Side-chain chemistry at a minibinder interface with an oxidative N-demethylase

A binder for this site had to cover exposed nonpolar side chains while also satisfying the charges, amides and backbone groups scattered among them. The site belonged to the beta subunit of the heme-dependent oxidative N-demethylase from Ectopseudomonas mendocina, and the binder was a 74-residue protein with three helices. Effects on binding were judged by computer, so structures and outcomes alike were predictions rather than measurements.

Target sequence: MSTLLDVRVAAIRELTPVIREYSFEALASTLPGFSAGSHVQLHLPNGRRNAYSLLSDPADTRQYRIAVRQQDASRGGSRYLHQHLKVGDRLRLSPPANLFPLHGEAQKHILVAAGIGITPFLAYSQELLRRGADFELHYAYRAGSSDAYVDELRQQLGPRLHEYLSGQRRLDLASLLQGRTLGTHVYACGPQSLLLDLQEQASAQGWSPRRVHWEAFAAAEPGQPFRVELARSGQQLEVAADESLLEALEAAGVEVPNLCRGGVCGQCQTPWLKGDVEHRDHFLSANERTSSLMPCVSRGCGSPILLDL

Starting binder sequence: MSVKLSPGGNFTNEELRALSRFLADKIRQMKRNGEDMKIVRKFAFRMQSFLNRLTDNEELRDEFEREFEEALNE

Structure prediction before any mutation:
Amino acid sequence: MSTLLDVRVAAIRELTPVIREYSFEALASTLPGFSAGSHVQLHLPNGRRNAYSLLSDPADTRQYRIAVRQQDASRGGSRYLHQHLKVGDRLRLSPPANLFPLHGEAQKHILVAAGIGITPFLAYSQELLRRGADFELHYAYRAGSSDAYVDELRQQLGPRLHEYLSGQRRLDLASLLQGRTLGTHVYACGPQSLLLDLQEQASAQGWSPRRVHWEAFAAAEPGQPFRVELARSGQQLEVAADESLLEALEAAGVEVPNLCRGGVCGQCQTPWLKGDVEHRDHFLSANERTSSLMPCVSRGCGSPILLDL
Amino acid sequence: MSVKLSPGGNFTNEELRALSRFLADKIRQMKRNGEDMKIVRKFAFRMQSFLNRLTDNEELRDEFEREFEEALNE
Repeated sequence: MSTLLDVRVAAIRELTPVIREYSFEALASTLPGFSAGSHVQLHLPNGRRNAYSLLSDPADTRQYRIAVRQQDASRGGSRYLHQHLKVGDRLRLSPPANLFPLHGEAQKHILVAAGIGITPFLAYSQELLRRGADFELHYAYRAGSSDAYVDELRQQLGPRLHEYLSGQRRLDLASLLQGRTLGTHVYACGPQSLLLDLQEQASAQGWSPRRVHWEAFAAAEPGQPFRVELARSGQQLEVAADESLLEALEAAGVEVPNLCRGGVCGQCQTPWLKGDVEHRDHFLSANERTSSLMPCVSRGCGSPILLDL
Repeated sequence: MSVKLSPGGNFTNEELRALSRFLADKIRQMKRNGEDMKIVRKFAFRMQSFLNRLTDNEELRDEFEREFEEALNE
């Protein structure tokens, strides 16, 4: 339905050995405007569509920038980008969509990032600085692998930046949230464990869910490859180490309801009939896990699984 | 069991209301099953936080809040 944007790779910047920044420019016109918290989907030649947060200044519509982390030698979308995409190459993007908006009504903004989850907060920081807003950025990272943009952030944010280097200073969400005024909003982007911890601590301290915002990484958590049979169609699939069962089903043309892609909303719940499953969800009860799984995060364990699809 | 949703993340208010009812029903189920109310309240918080992410419509967020409070208090 939406018109795809034709762009070219304008620049590639190596941020760490495993993280690259890609800049895109329009082929013939300007790019649509966007708001902080927006993402785009890259339409890759391998049939995968990967979402990445726009990290460029929302006021700058001449280019879009994203950051991509590659962790291993796999067939995933991030590996494709690192191996094949070069300056000058053309590709298509979805128009920006914002599922992680700033709340302009907030009197104070607390931004919590882990690793590559820093990317939406680069755009947030530019917008919040422009507005003269009261904010803090709390950035947890590992040196040499997930420390993208640290020097830039130190220069731009000064005392607004709070750093938590792995092995030296631990981010304590309970302390972070304690004593904040009711006009304070908190936003987190990072691994599922960070997001669940935030939600637990905010709930325990009586925060309204209206003041707690989060977004997960786009990339699937790695695992062992496994095979799947679909009982109703007879179709057989192999799920790669770096893709989710949901992604493999989508690539095979099988539609499965989904939203969060992070094991929390229950929409992708699928009955399975045979095989061993590693459950990684946070939605299903113990009883439900005996006969259902959430393909967005859960995986087979070596032997083939049979889905009721 | 599942809510039918438009692909691509552009959800109608009607779709989001259906998702809210689905999640509120899950809360009621957890209560009927005797789940610890601390666990049920954490679940409700998590699901409301998720729903709020899917829209910028404050009236709709108010609807989610009321629906979840109702399910928790029944």

Each variant carried one or more swaps and was compared with the baseline, meaning the best design up to that point.

The first variant combined L5F, F11D and F45L. Binder loop residues Leu5 and Phe11 both rested on target Leu259, while Phe45, in helix 2, sat among target Gln199, Ala202, Ser203, Pro209 and Val212. The modelled interaction got weaker, and the starting design remained the baseline. The variant could not be placed reliably on the target, so there were no new contacts to interpret and no single swap to blame.

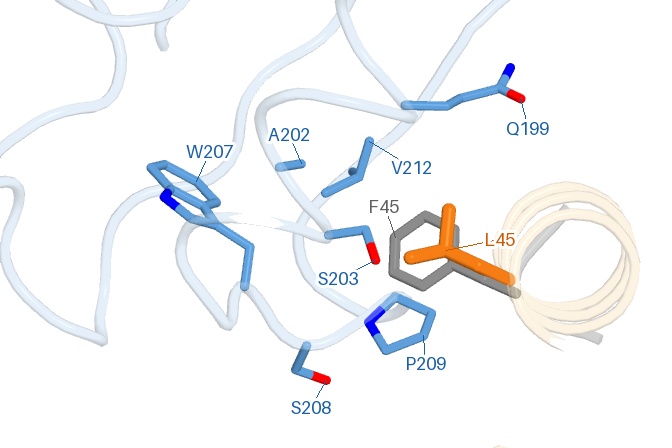
The F45L swap near target Gln199, Ser203, Pro209 and Val212, with the old side chain in gray, the new one in orange and target residues in blue. Only one of the repeated predictions is pictured each time, with dashes for its possible hydrogen bonds; the text follows the consensus of the predictions, so the two can differ.

R61A shortened an arginine in binder helix 3 that hydrogen-bonded to target His103 and lay against target Arg210. Predicted affinity was essentially unchanged, and the swap was not kept. Alanine only grazed Arg210 and could not form the hydrogen bond, which suggested that the arginine's contacts had brought little net benefit.

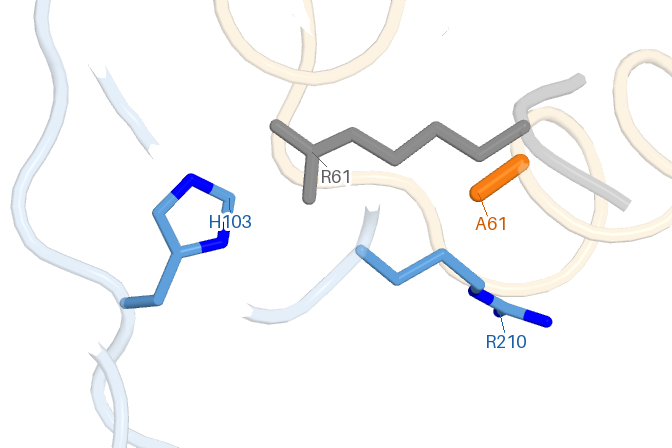
The R61A swap beside target His103 and Arg210.

F45L was then made alone, replacing the binder ring that spanned target Gln199, Ala202, Ser203, Pro209 and Val212. It was expected to reduce affinity and was set aside. Of those partners, leucine retained only Ser203 and Pro209, and binder Lys42 also stopped packing against target Glu200. Since leucine is hydrophobic too, the likely deficit was the reach and flat surface of an aromatic ring.

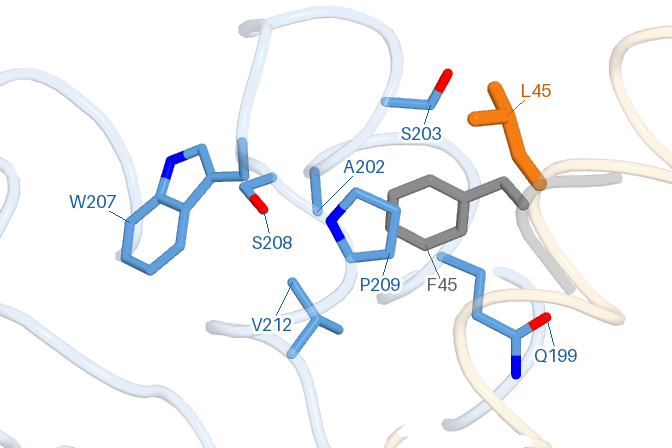
The F45L swap among target Gln199, Ala202, Ser203, Pro209 and Val212.

F43R put a charged side chain in place of a helix 2 phenylalanine that leaned on target Phe283. The modelled interaction got stronger, and this variant became the baseline. Arg43 lay along target His282 and Phe283 and hydrogen-bonded to the backbone of Phe283 and Leu284. Elsewhere, binder Leu23 and Arg46 picked up target Cys265 and His282, respectively, while binder Met47 lost target Val264. Arginine probably suited this loop because its long stem preserved packing while its tip supplied donors to backbone carbonyls, apparently outweighing the nearby positive charge of target Arg289.

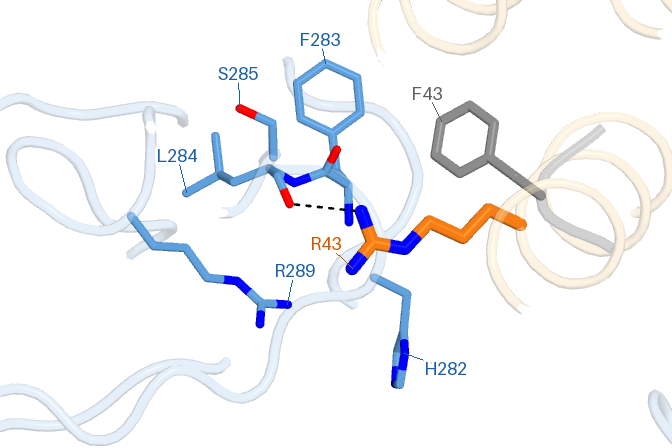
The F43R swap beside target His282, Phe283, Leu284 and Arg289.

One turn along the same helix, R46M replaced an arginine that touched target Leu196, Gln199 and His282 and hydrogen-bonded to Gln199. This swap was expected to enhance affinity and was carried forward. Methionine fitted against target Gln199, Val264 and His282, although the hydrogen bond disappeared, as did a salt bridge from binder Arg53 to target Glu215. A flexible, neutral chain may have filled this partly nonpolar space without the cost of stripping water from a charge.

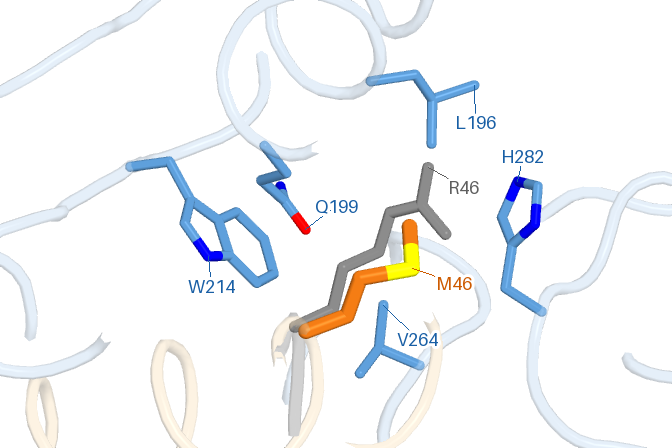
The R46M swap among target Leu196, Gln199, Trp214, Val264 and His282.

N33E changed a residue of binder helix 1 that only brushed target Ser285 and Asn287. The swap was expected to help, and it joined the baseline. Glu33 formed a hydrogen bond to target Ser285, while binder Phe22 lost contact with target Gly266. The extra methylene plausibly brought a polar group within reach of the serine, though this variant alone could not separate length from charge.

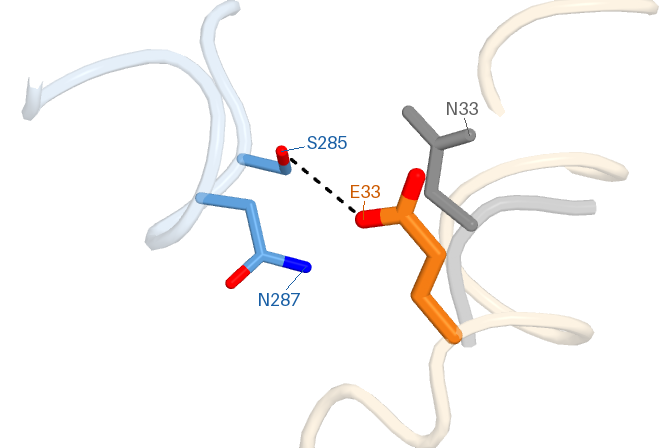
The N33E swap near target Ser285 and Asn287.

M30L, N52L and R53Q came together. Binder Met30, in helix 1, made glancing contact with target Phe283. In helix 2, Asn52 skimmed target Pro209 and Arg210, and Arg53 lay on target Trp214 and hydrogen-bonded to its backbone. The modelled interaction grew stronger, and all three swaps were kept. Leu30 met target Ser285, Leu52 settled against Pro209 and Arg210, and Gln53 bridged the backbones of target Leu99 and Trp214. Binder Phe11, Phe22 and Arg43 also gained packing against target Leu99, Gly266 and Phe283, respectively. Closer nonpolar contact and a well-placed amide may both have contributed, but their shares could not be separated.

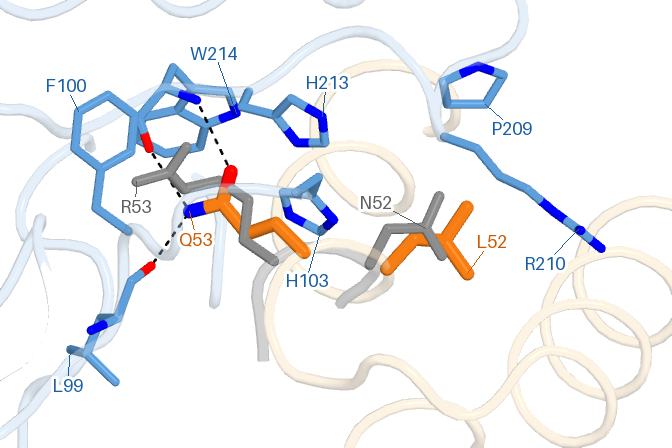
The R53Q and N52L swaps near target Leu99, Pro209, Arg210 and Trp214, with the old binder laid onto the new pose.

Another variant combined F22W, R61L and E65Y. In binder helix 1, Phe22 covered target Gly266 and Phe283. In helix 3, Arg61 hydrogen-bonded to target His103, paired with Glu105 and touched Arg210, while Glu65 formed a salt bridge with that same target arginine. Little change in affinity was expected, so the baseline stood. Trp22 kept only Phe283, Leu61 kept only Arg210, and Tyr65 scarcely reached target Pro209. The lost salt bridges thus seemed dispensable, although opposing effects could have cancelled.

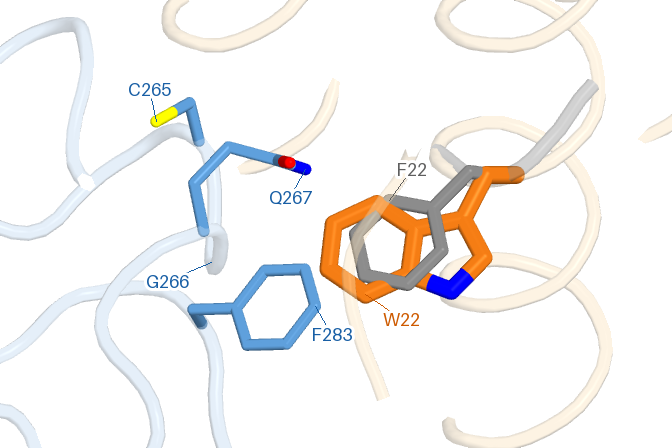
The F22W swap beside target Cys265, Gly266, Gln267 and Phe283.

I39T altered a position in binder helix 2 that had no lasting contact with the target. It was expected neither to help nor to hurt, and it was not adopted. Threonine found no steady partner either, consistent with a position outside the interface.

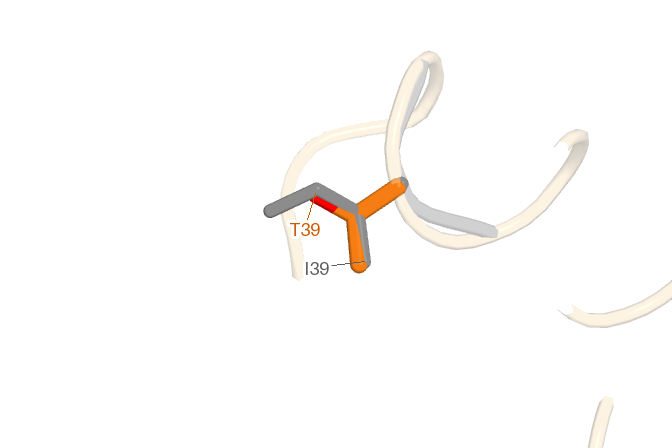
The I39T swap, with no target residue close enough to be drawn.

G9K, K42L and R61K were tried as a set. Binder Gly9 lay in a loop at the fringe of target Ala97, Asn98 and Leu99; Lys42, in helix 2, grazed target Glu200; and Arg61 engaged target His103, Glu105 and Arg210. The modelled interaction stayed about as strong, leaving the baseline in place. Lys9 had no persistent partner, Leu42 rested against target Gln199 and Glu200, and Lys61 kept Glu105 and Arg210 but lost the bond to His103. The backbone of binder Lys4 and Leu5 also gained hydrogen bonds to target Gln267, so new contacts did not guarantee a predicted gain.

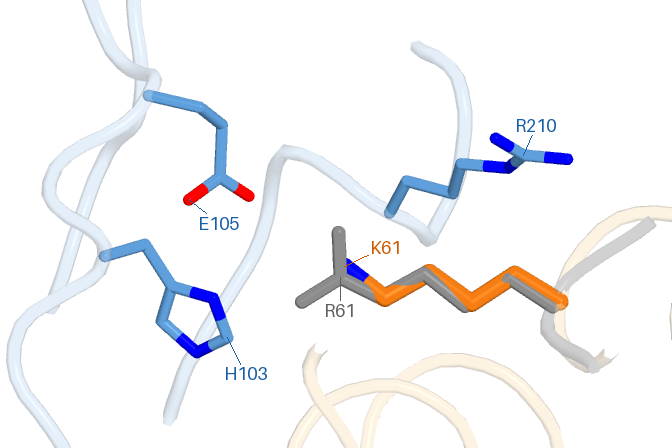
The R61K swap near target His103, Glu105 and Arg210.

G8I, F22V and E65D involved three parts of the binder. Loop residue Gly8 lightly touched target Pro96, Ala97 and Asn98, Phe22 lay over target Gly266 and Phe283, and Glu65 both packed and paired with target Arg210. Together they were expected to hurt, and none was retained. Ile8 only brushed Asn98, Val22 hardly reached Phe283, and Asp65 kept the salt bridge without the packing. Binder Arg43 also lost its packing and hydrogen bond to Phe283, and binder Gln29 its bond to target Glu288. A looser hold around Phe283 was a plausible cause, though no swap was isolated.

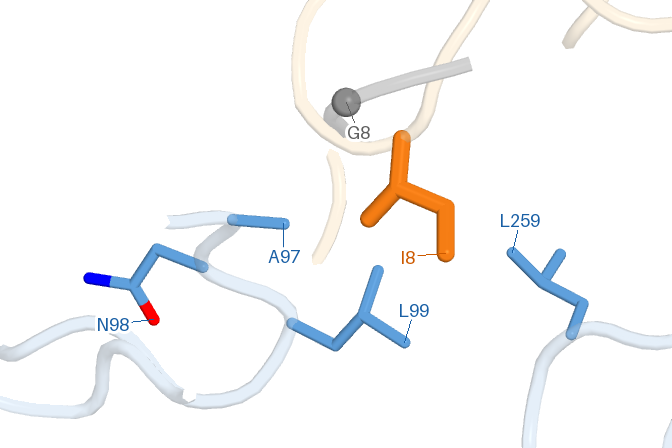
The G8I swap near target Ala97, Asn98, Leu99 and Leu259.

S2H, F22Y and S49F formed the next variant. Binder Ser2, in the N-terminal loop, touched target Pro257 and Gln267; Phe22 contacted target Gly266 and Phe283; and Ser49, in helix 2, hydrogen-bonded to target Trp214. The result was a weaker modelled interaction, and the set was dropped. His2 added a bond to the Gln267 backbone, Tyr22 held only Phe283, and Phe49 traded the hydrogen bond for packing against target Val212, His213 and Trp214. Meanwhile, binder Phe11, Phe45 and Phe50 lost target Leu99, Ser208 and Trp214, respectively. The bulk at position 49 may have displaced its neighbours, but the other swaps could also have been responsible.

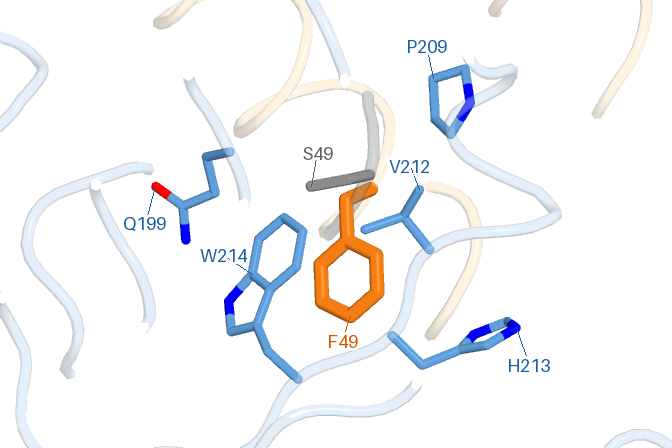
The S49F swap beside target Val212, His213 and Trp214.

F45Y added a hydroxyl to the binder ring lodged among target Gln199, Ala202, Ser203, Ser208, Pro209 and Val212. Expected affinity held roughly level, and phenylalanine stayed. Tyrosine packed against Gln199, Ser203 and Pro209 and hydrogen-bonded to the backbone of target Trp207, perhaps offsetting the packing it lost. Taken with F45L, this pointed to a preference for an aromatic ring.

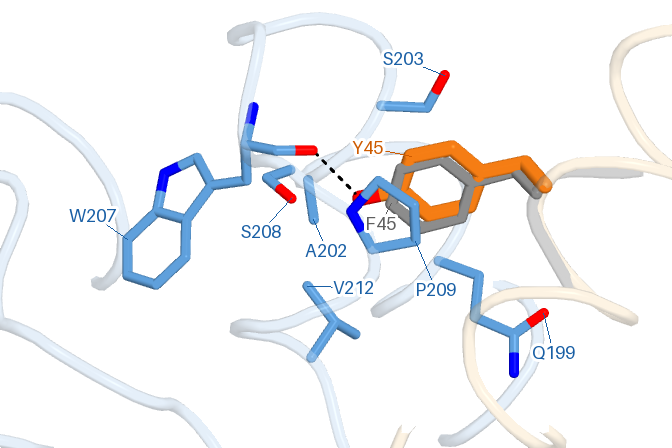
The F45Y swap among target Gln199, Ser203, Trp207 and Pro209.

E33Q removed the charge from the binder glutamate that by then hydrogen-bonded to target Ser285 and Asn287. The modelled interaction was much the same, and the baseline kept glutamate. Glutamine preserved the bond to Ser285 but not to Asn287, and binder Glu35 gained one to the backbone of target Ala286. The earlier predicted benefit of N33E therefore probably came from reach more than charge.

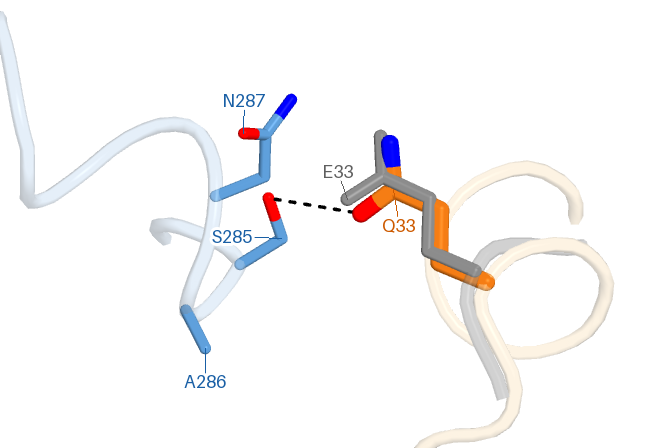
The E33Q swap near target Ser285, Ala286 and Asn287.

L23R, Q29T and F50L were also made together. In binder helix 1, Leu23 contacted target Cys265 and Phe283, and Gln29 hydrogen-bonded to target Glu288. In helix 2, Phe50 nestled among target Trp214, Leu259, Cys260 and Cys265. The combination was expected to reduce affinity and was not taken forward. Arg23 bonded to the Cys265 backbone but left Phe283, Thr29 lost the bond to Glu288, and Leu50 retained only Trp214 and Cys260. Binder Met46 and Met47 also lost target His282 and Val264, respectively. Thinner packing at the centre of the interface seemed the likely cause, although it could not be assigned to one swap.

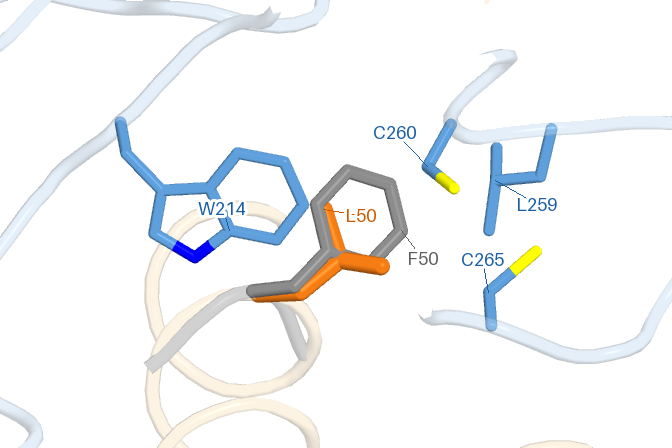
The F50L swap among target Trp214, Leu259, Cys260 and Cys265.

The best design overall carried M30L, N33E, F43R, R46M, N52L and R53Q. Its modelled interaction was far stronger than that of the starting binder, and its interface was predicted with confidence.

Final binder sequence: MSVKLSPGGNFTNEELRALSRFLADKIRQLKREGEDMKIVRKRAFMMQSFLLQLTDNEELRDEFEREFEEALNE

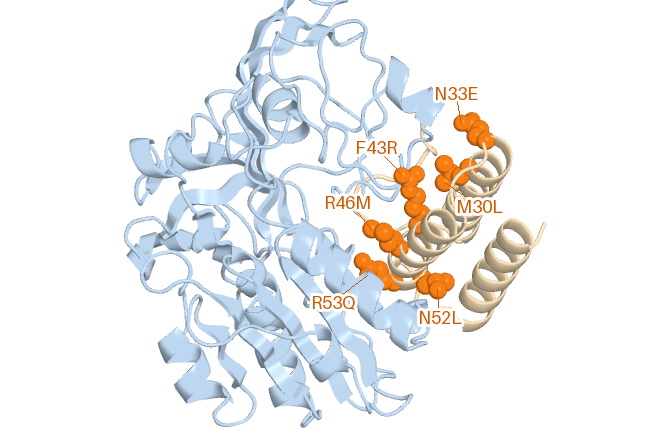
The whole final complex, with the target in pale blue, the binder in pale orange and side chains that differ from the start as orange spheres.

Overall, the predictions favored an interface carried mainly by binder helix 2. Single swaps supported an aromatic ring at position 45 beside target Pro209, arginine at 43 to bond with the target backbone at Phe283 and Leu284, and neutral methionine at 46. In helix 1, they supported glutamate or glutamine at 33, long enough to reach target Ser285. Leucines at 30 and 52 and glutamine at 53 were favored as a group, whereas binder positions 39 and 61 tolerated the changes tried. The predictions argued against leucine at 45 and, less certainly because the swaps came in sets, against shrinking binder Phe22 or Phe50, enlarging Ser49, or placing charge at Phe11 or Leu23. The favored binder kept the target's nonpolar surface covered and placed polar groups where they could reach a hydrogen-bonding partner.